The target is a DUF3870 domain-containing protein from Synergistota: MSNYVKYPENSILIVGNSQTTSFNPINQQFGAFFISFILLKDSEEIIDCGVSMTLKVTERFVQEVFLGRRLVQDEEVIVSNVLTRYFGSSQKAIIAAYRDAIKKYKEVTALKKV

The starting design is a 64-residue minibinder: HSEAEQMRRELEVMLAALLRFRREAQYFLARAEADPEGNQVDIRILREALRELQRDINGVRAQL

Here is the predicted structure of the unmutated complex.
């Protein structure tokens, strides 16, 4: 019997990736970054997220940028918060992974129209 | 510690995150497959996401 009901049934998972090609660990500063988003289908509300970062304090800060926001509708606010509040070397990678997640969400939504 | 050890640590952190994301995707796929009225489009998309994650996992492992 499954015990994975801690996420609502109307939730979906989207994983955003900042790379356009195969992973290259020697060039980690060039954008190998992943964000998992768990969101409600109807509202786009981000109810959980995970990031590929080493420091828990930095990971929590980035998660707080996203939690409670709507994935597509709040793009301007989210990007502005990253640009103005996160000054780490991963700033551009965070935005790229997030925008990849938006693209994937829109693809999922378009496929469901039929 | 050496540059090689630092790179290995960073790869191990990345691998741990990707494995966590794969477990999350597997959870959502299992839930969708168990639903007798499950959406086949959702199942296909989750399977594609798992293939992408597995490709990335394999790439990181190849560098370890």

The site centers on the target's strands, where hydrophobic I12, L13, V15, F34 and I38 mix with polar N17 and S36. Loops contribute Y7, F30 and the stretch from S52 to L55, while helices supply E59, K104, E107 and V108. The binder has two helices, and at the outset it cannot be reliably placed on the target.

All structures and binding effects here are computational estimates, which only experiments could confirm. Each mutant is built from the best binder so far, the incumbent, and compared with it.

The first mutant carries D42Y, in helix 2, and the predicted effect is strongly positive. The binder now has a defined position, with the tyrosine lying against target I12 and V108 and hydrogen bonding to the backbone of L13. Tyrosine plausibly suits this spot because its ring covers hydrophobic surface while its hydroxyl can satisfy a backbone group, a combination that a short, charged aspartate cannot offer. This mutant becomes the incumbent.

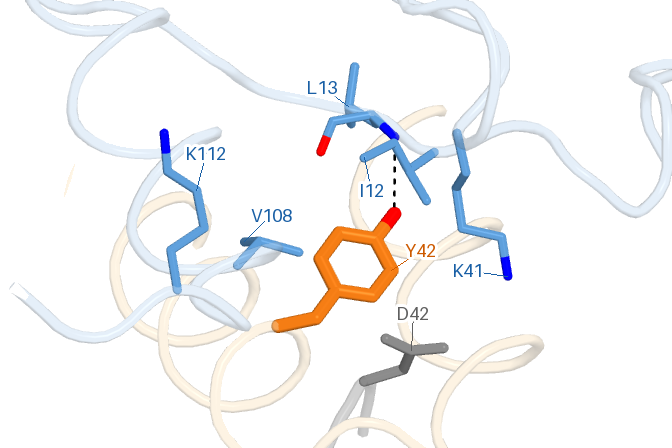
D42Y, with the old side chain in gray, the new one in orange, and target I12, L13, K41, V108 and K112 in blue. Throughout, dashed lines are the polar contacts of just the one model drawn; the text goes by what most predictions agree on, which may be fewer bonds.

M7F, in helix 1, comes out level in the prediction. Neither methionine nor phenylalanine keeps a steady hold on the target, so the ring apparently has little to work with. Binder L46 loses its contact with target L13 at no evident cost, and the incumbent stays.

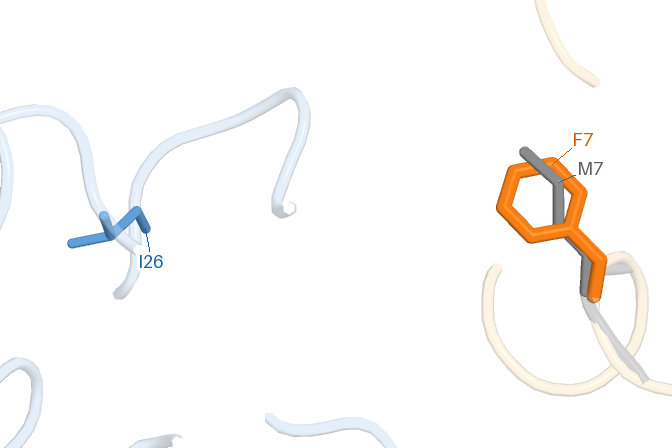
M7F, shown with target I26.

Pairing E3D with F28S in helix 1 is predicted to be very damaging. The binder no longer settles into a reliable position. Its E3 has no lasting contact to lose, whereas F28 nestles among target Y7, S11, I12, L13 and I38. A small, polar serine would leave that largely hydrophobic patch uncovered, making it the likelier culprit, though the pair does not isolate it.

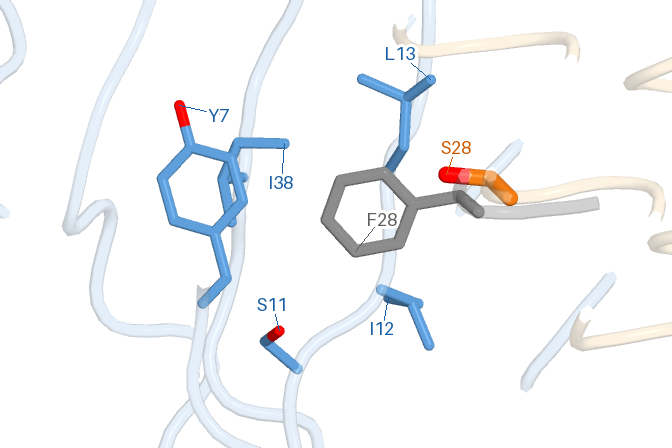
F28S among target Y7, S11, I12, L13 and I38.

Y42Q is computed to be unfavorable. Glutamine still meets target I12 but gives up V108 and the hydrogen bond to the L13 backbone. Binder V41 picks up contact with target V108, while binder N39 loses its bond to that residue's backbone. Being able to hydrogen bond seems insufficient here without tyrosine's reach and broad ring.

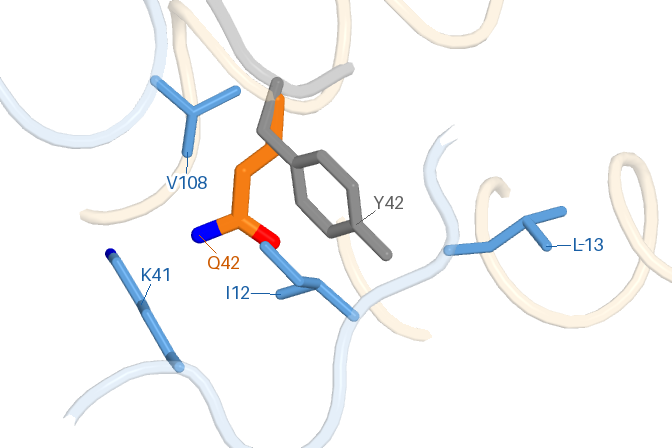
Y42Q beside target I12, L13, K41 and V108.

With A49T, in helix 2, the design comes out ahead in the prediction. Both side chains rest on target V15, and the larger, branched threonine may fit it more snugly. The benefit could also be indirect: binder E52 gains a salt bridge to target K104, and binder E24 is no longer near the like charge of target D48. Although contacts from binder L46 and V60 drop away, T49 is carried forward.

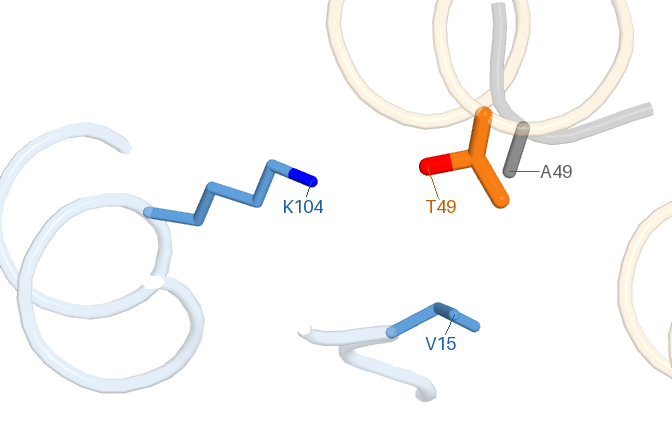
A49T with target V15 and K104.

The predicted effect of F28L is strongly negative. Leucine is hydrophobic too, yet the binder loses its well-defined placement. This single substitution shows how much depends on F28, and suggests that the patch around target Y7, L13 and I38 needs the size and flat shape of the ring as well as its oiliness.

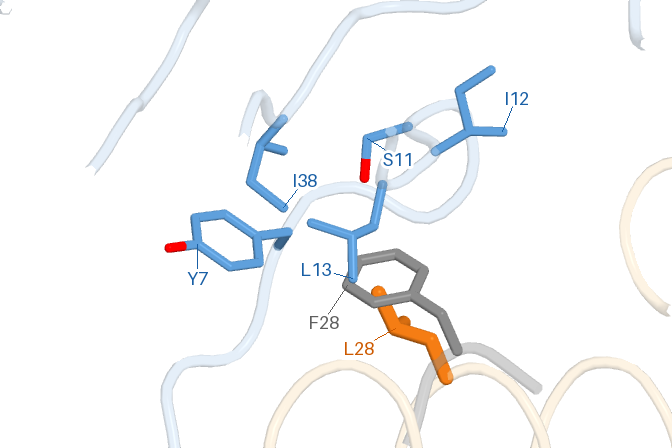
F28L with target Y7, S11, I12, L13 and I38.

F21L, in helix 1, is predicted to be tolerated, with no real gain. Phenylalanine spans target F34, S36, G50, V51 and S52, of which leucine retains only S52. Its neighbors may compensate, as binder L18 reaches target S52 and binder R20 hydrogen bonds to the backbone of target V51. The incumbent is unchanged.

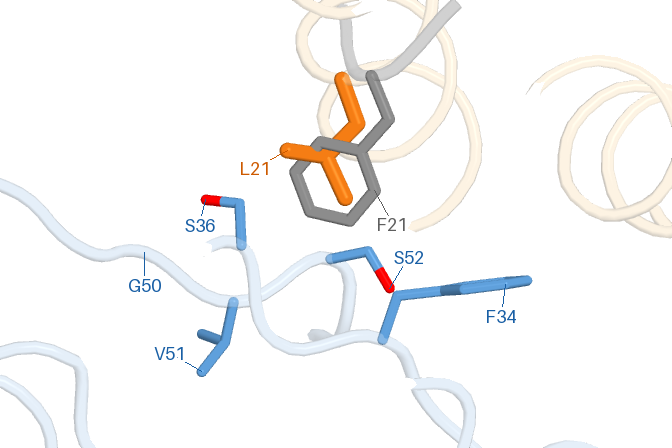
F21L near target F34, S36, G50, V51 and S52.

A mutant combining E10D, L46Y and L53I comes out far behind in the prediction. Binder position 10 trades target F30 for T54, and position 53 stays on F34. The new Y46 hydrogen bonds to the backbone of target L13, while binder Y42 loses its own bond there and binder N39 lets go of target V108. The two tyrosines may be competing, although no one substitution can be blamed.

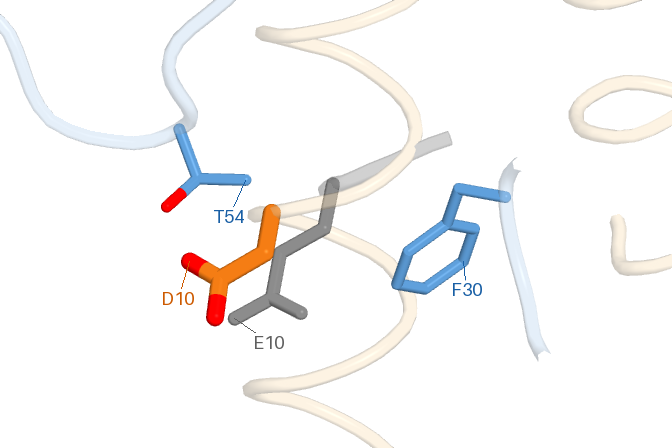
E10D with target F30 and T54.

Together, E24Y and I45T are computed to be neutral. Tyrosine at 24 only grazes target Y7 and L13, much as glutamate does. In helix 2, threonine at 45 keeps target K104 and exchanges E107 for V108, while binder L46 regains target L13. The contacts seem more rearranged than improved, and neither substitution is kept.

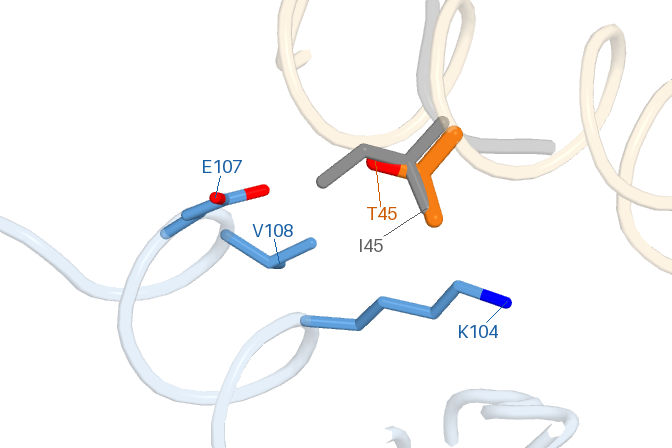
I45T alongside target K104, E107 and V108.

For M7I with Y42R, the predicted effect is sharply negative, and no dependable binding position emerges. In the incumbent, M7 touches target I26, and Y42 bridges target I12 and V108. Arginine would put a flexible, charged group between those hydrophobic residues. That is a plausible cause, though a contribution from M7I cannot be excluded.

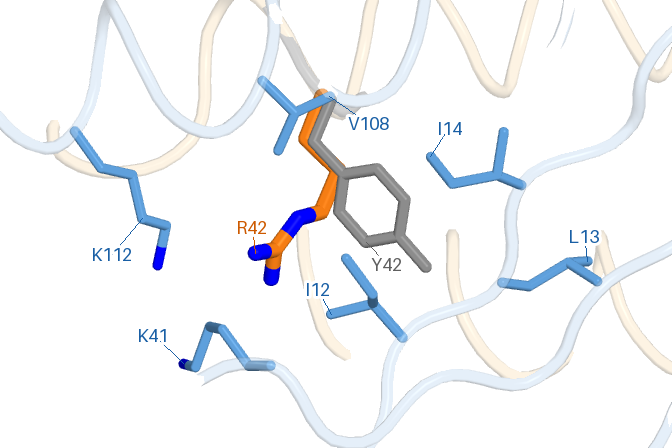
Y42R with target I12, L13, I14, K41, V108 and K112.

A17K plus F28I is computed to be highly unfavorable. The lysine looks useful: where alanine meets target S52, it contacts M53, bonds to that residue's backbone and forms a salt bridge with E59. Isoleucine at 28, however, keeps only target L13, and binder R31 loses its hydrogen bonds to the backbone of target Y7, P8 and S11. The new polar contacts apparently cannot make up for the loosening around position 28.

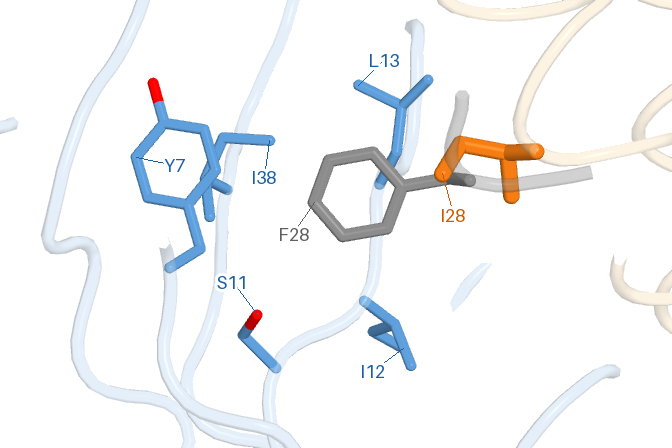
F28I amid target Y7, S11, I12, L13 and I38.

The combination of A25N, F28W and Y42W is predicted to be severely damaging. With no trustworthy placement, there are no new contacts to interpret. Tryptophan may be too bulky at either aromatic position, and asparagine brings a polar group near target L13, but these possibilities cannot be separated.

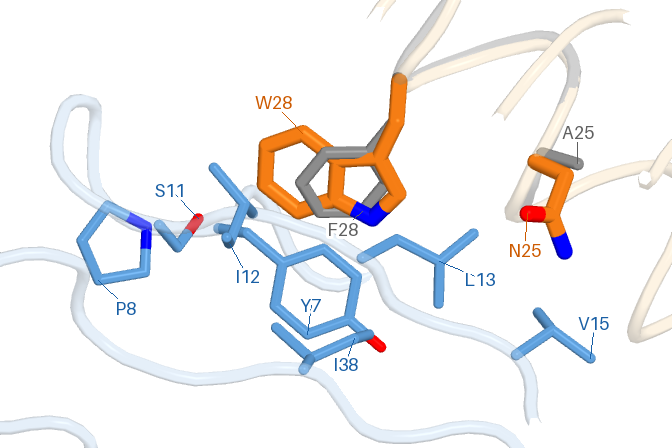
F28W and A25N laid onto the incumbent's pose, with target Y7, P8, S11, I12, L13, V15 and I38.

With F21Y, A25V and I45Y, the design comes out well behind in the prediction, a large loss. Tyrosine at 21 holds target F34 and S36 but loses G50 through S52. Valine at 25 leans on target L13, and tyrosine at 45 reaches target I14, K104 and V108 while bonding to the V15 backbone. Meanwhile, binder E52 loses target F34 and its salt bridge to K104. The added bulk may make local contacts at the expense of the overall fit.

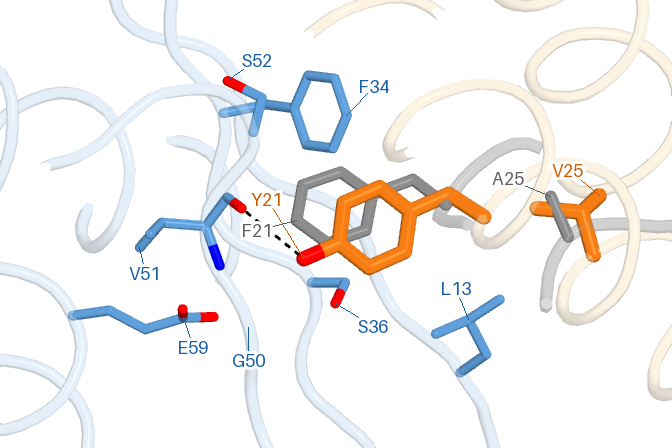
F21Y and A25V with target L13, F34, S36, G50, V51, S52 and E59.

M14L and F21I, both in helix 1, are together predicted to be advantageous. Position 14 moves from target F30 to S52, which binder L18 also picks up. Isoleucine at 21 keeps target S36 and V51 and adds V15, giving up the ring's other partners. Binder E24 gains a hydrogen bond to target S36 but again approaches D48, and binder E52 loses its salt bridge. Branched aliphatic side chains may seat this helix better, and both join the incumbent.

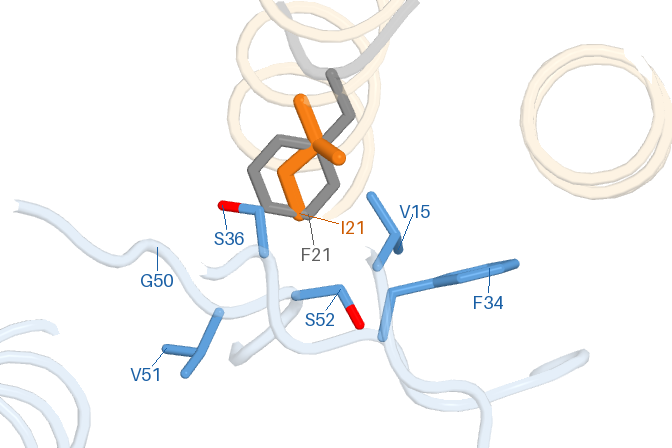
F21I beside target V15, F34, S36, G50, V51 and S52.

E24I makes essentially no difference to the prediction. Isoleucine contacts target L13 and removes the negative charge near D48, but sacrifices the hydrogen bond to S36. Binder D56 also parts from target G31. Gains and losses may simply cancel, and the incumbent stands.

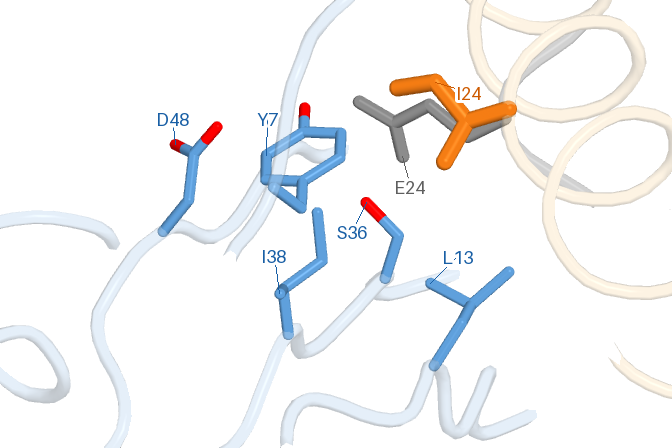
E24I with target Y7, L13, S36, I38 and D48.

The trio V13H, E24A and E52M is computed to be favorable. Valine at 13 reaches only target T54, whereas histidine extends along T54, L55 and K56 and hydrogen bonds to E59. Binder E10 and L14 also gain contacts on that loop. Alanine at 24 gives up the bond to target S36 but removes the charge near D48, and methionine at 52 lies across target N17 and F34, replacing a hydrogen bond to N17 with packing. Any of these could help, and all three are carried forward.

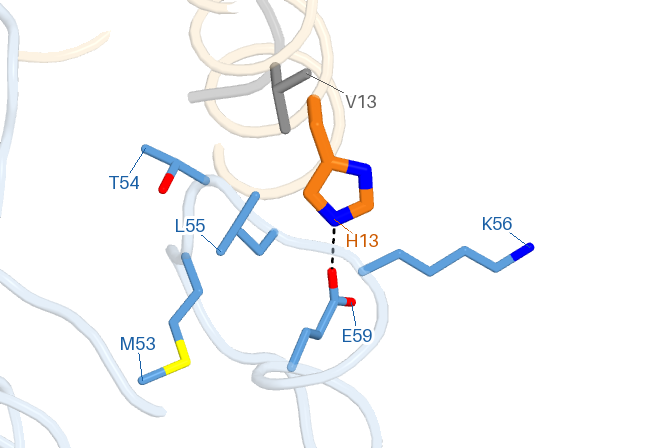
V13H with target M53, T54, L55, K56 and E59.

T49I, G59V and Q63Y, all in helix 2, come out about even with the incumbent in the prediction. Isoleucine at 49 adds target N17 and F34 to its V15 contact. Positions 59 and 63, previously just brushing target F30, now meet I26, the valine only faintly. Binder N39 loses its bond to the target V108 backbone, perhaps offsetting the extra packing. None is adopted.

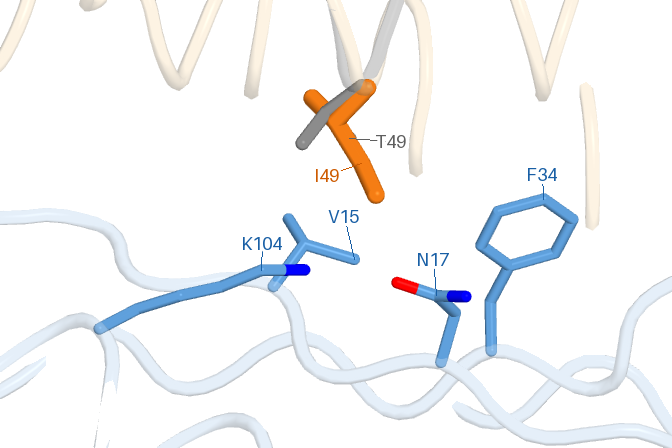
T49I near target V15, N17, F34 and K104.

Combining A24L with Y42I has a large negative predicted effect. Leucine reaches target Y4, Y7, L13 and I38, well beyond alanine's range. Isoleucine at 42 keeps target I12 but exchanges L13 and V108 for N10 and K41, losing the backbone hydrogen bond. The binder shifts, and its H13 parts from target L55 and E59. This fits a role for Y42 in holding the binder in register, though A24L may also drive the movement.

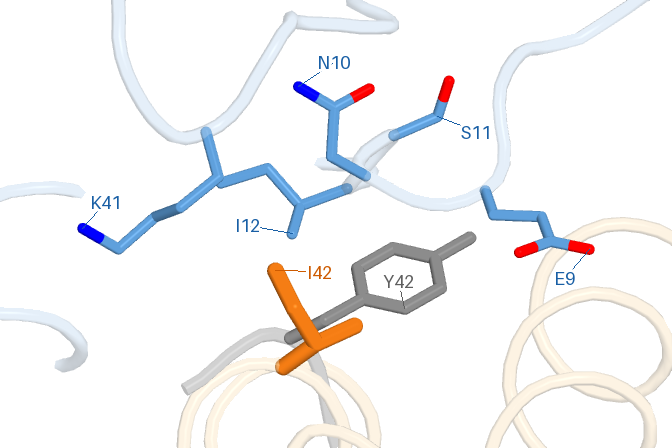
Y42I, with the old binder laid onto the new pose, beside target E9, N10, S11, I12 and K41.

A17Y, A25T and L53E are jointly computed to be unfavorable. Where alanine makes only glancing contact, tyrosine at 17 covers target F34 and G50 through S52 and hydrogen bonds to S36. Threonine at 25 settles against target L13. However, glutamate at 53 largely loses leucine's contact with target F34, and binder H13, L14 and L18 each lose a contact along the target's S52 to L55 loop. Crowding by the ring or a charge beside hydrophobic surface could be responsible. The incumbent is retained.

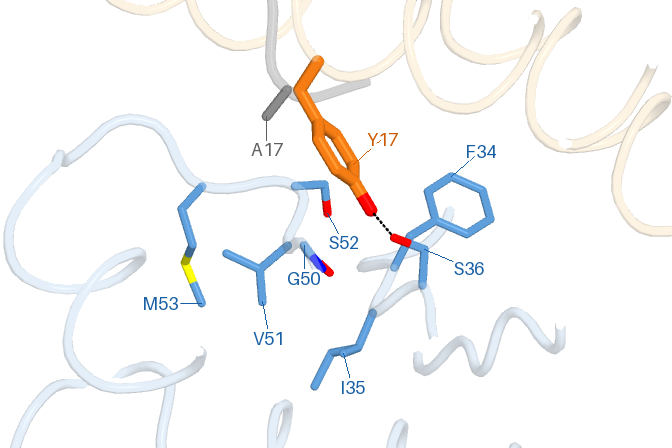
A17Y with target F34, I35, S36 and G50 through M53.

The best design overall carries V13H, M14L, F21I, E24A, D42Y, A49T and E52M. It comes out far ahead of the start in the prediction, with a confidently modelled interface.

Its sequence is: HSEAEQMRRELEHLLAALLRIRRAAQYFLARAEADPEGNQVYIRILRETLRMLQRDINGVRAQL

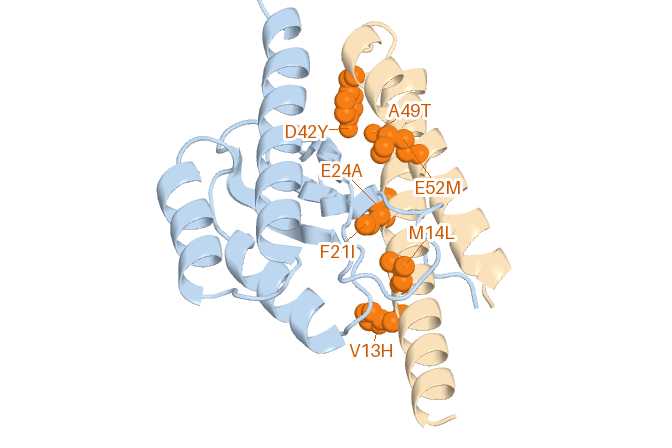
The final complex, with the target in pale blue, the binder in pale orange, and side chains that differ from the start as orange spheres.

Against this target, the predictions favor two aromatic anchors above all. Binder position 28 calls for phenylalanine, covering the patch around target Y7, I12, L13 and I38. Position 42 calls for tyrosine, which spans target I12 and V108 and bonds to the L13 backbone. Binder R31 and N39 flank these anchors with further hydrogen bonds to the target's backbone.

Across the strands, the predictions favor medium-sized, uncharged side chains: isoleucine at 21 and threonine at 49 against target V15, and methionine at 52 and leucine at 53 against target F34. Along the target's S52 to L55 loop, the preferred design has leucines at 14 and 18, with binder H13 and R20 offering polar partners to target E59. It also has alanine at 24, keeping negative charge away from target D48. Apart from T49, the substitutions in these regions are supported only in combination.

The main thing to avoid is replacing either anchor, even with another hydrophobic residue. On less direct evidence, the predictions also discourage adding tyrosines at binder positions 17, 21, 45 or 46, or placing a charge at 53. Extra contacts appear to be worth little when they unsettle the ones that hold the binder in place.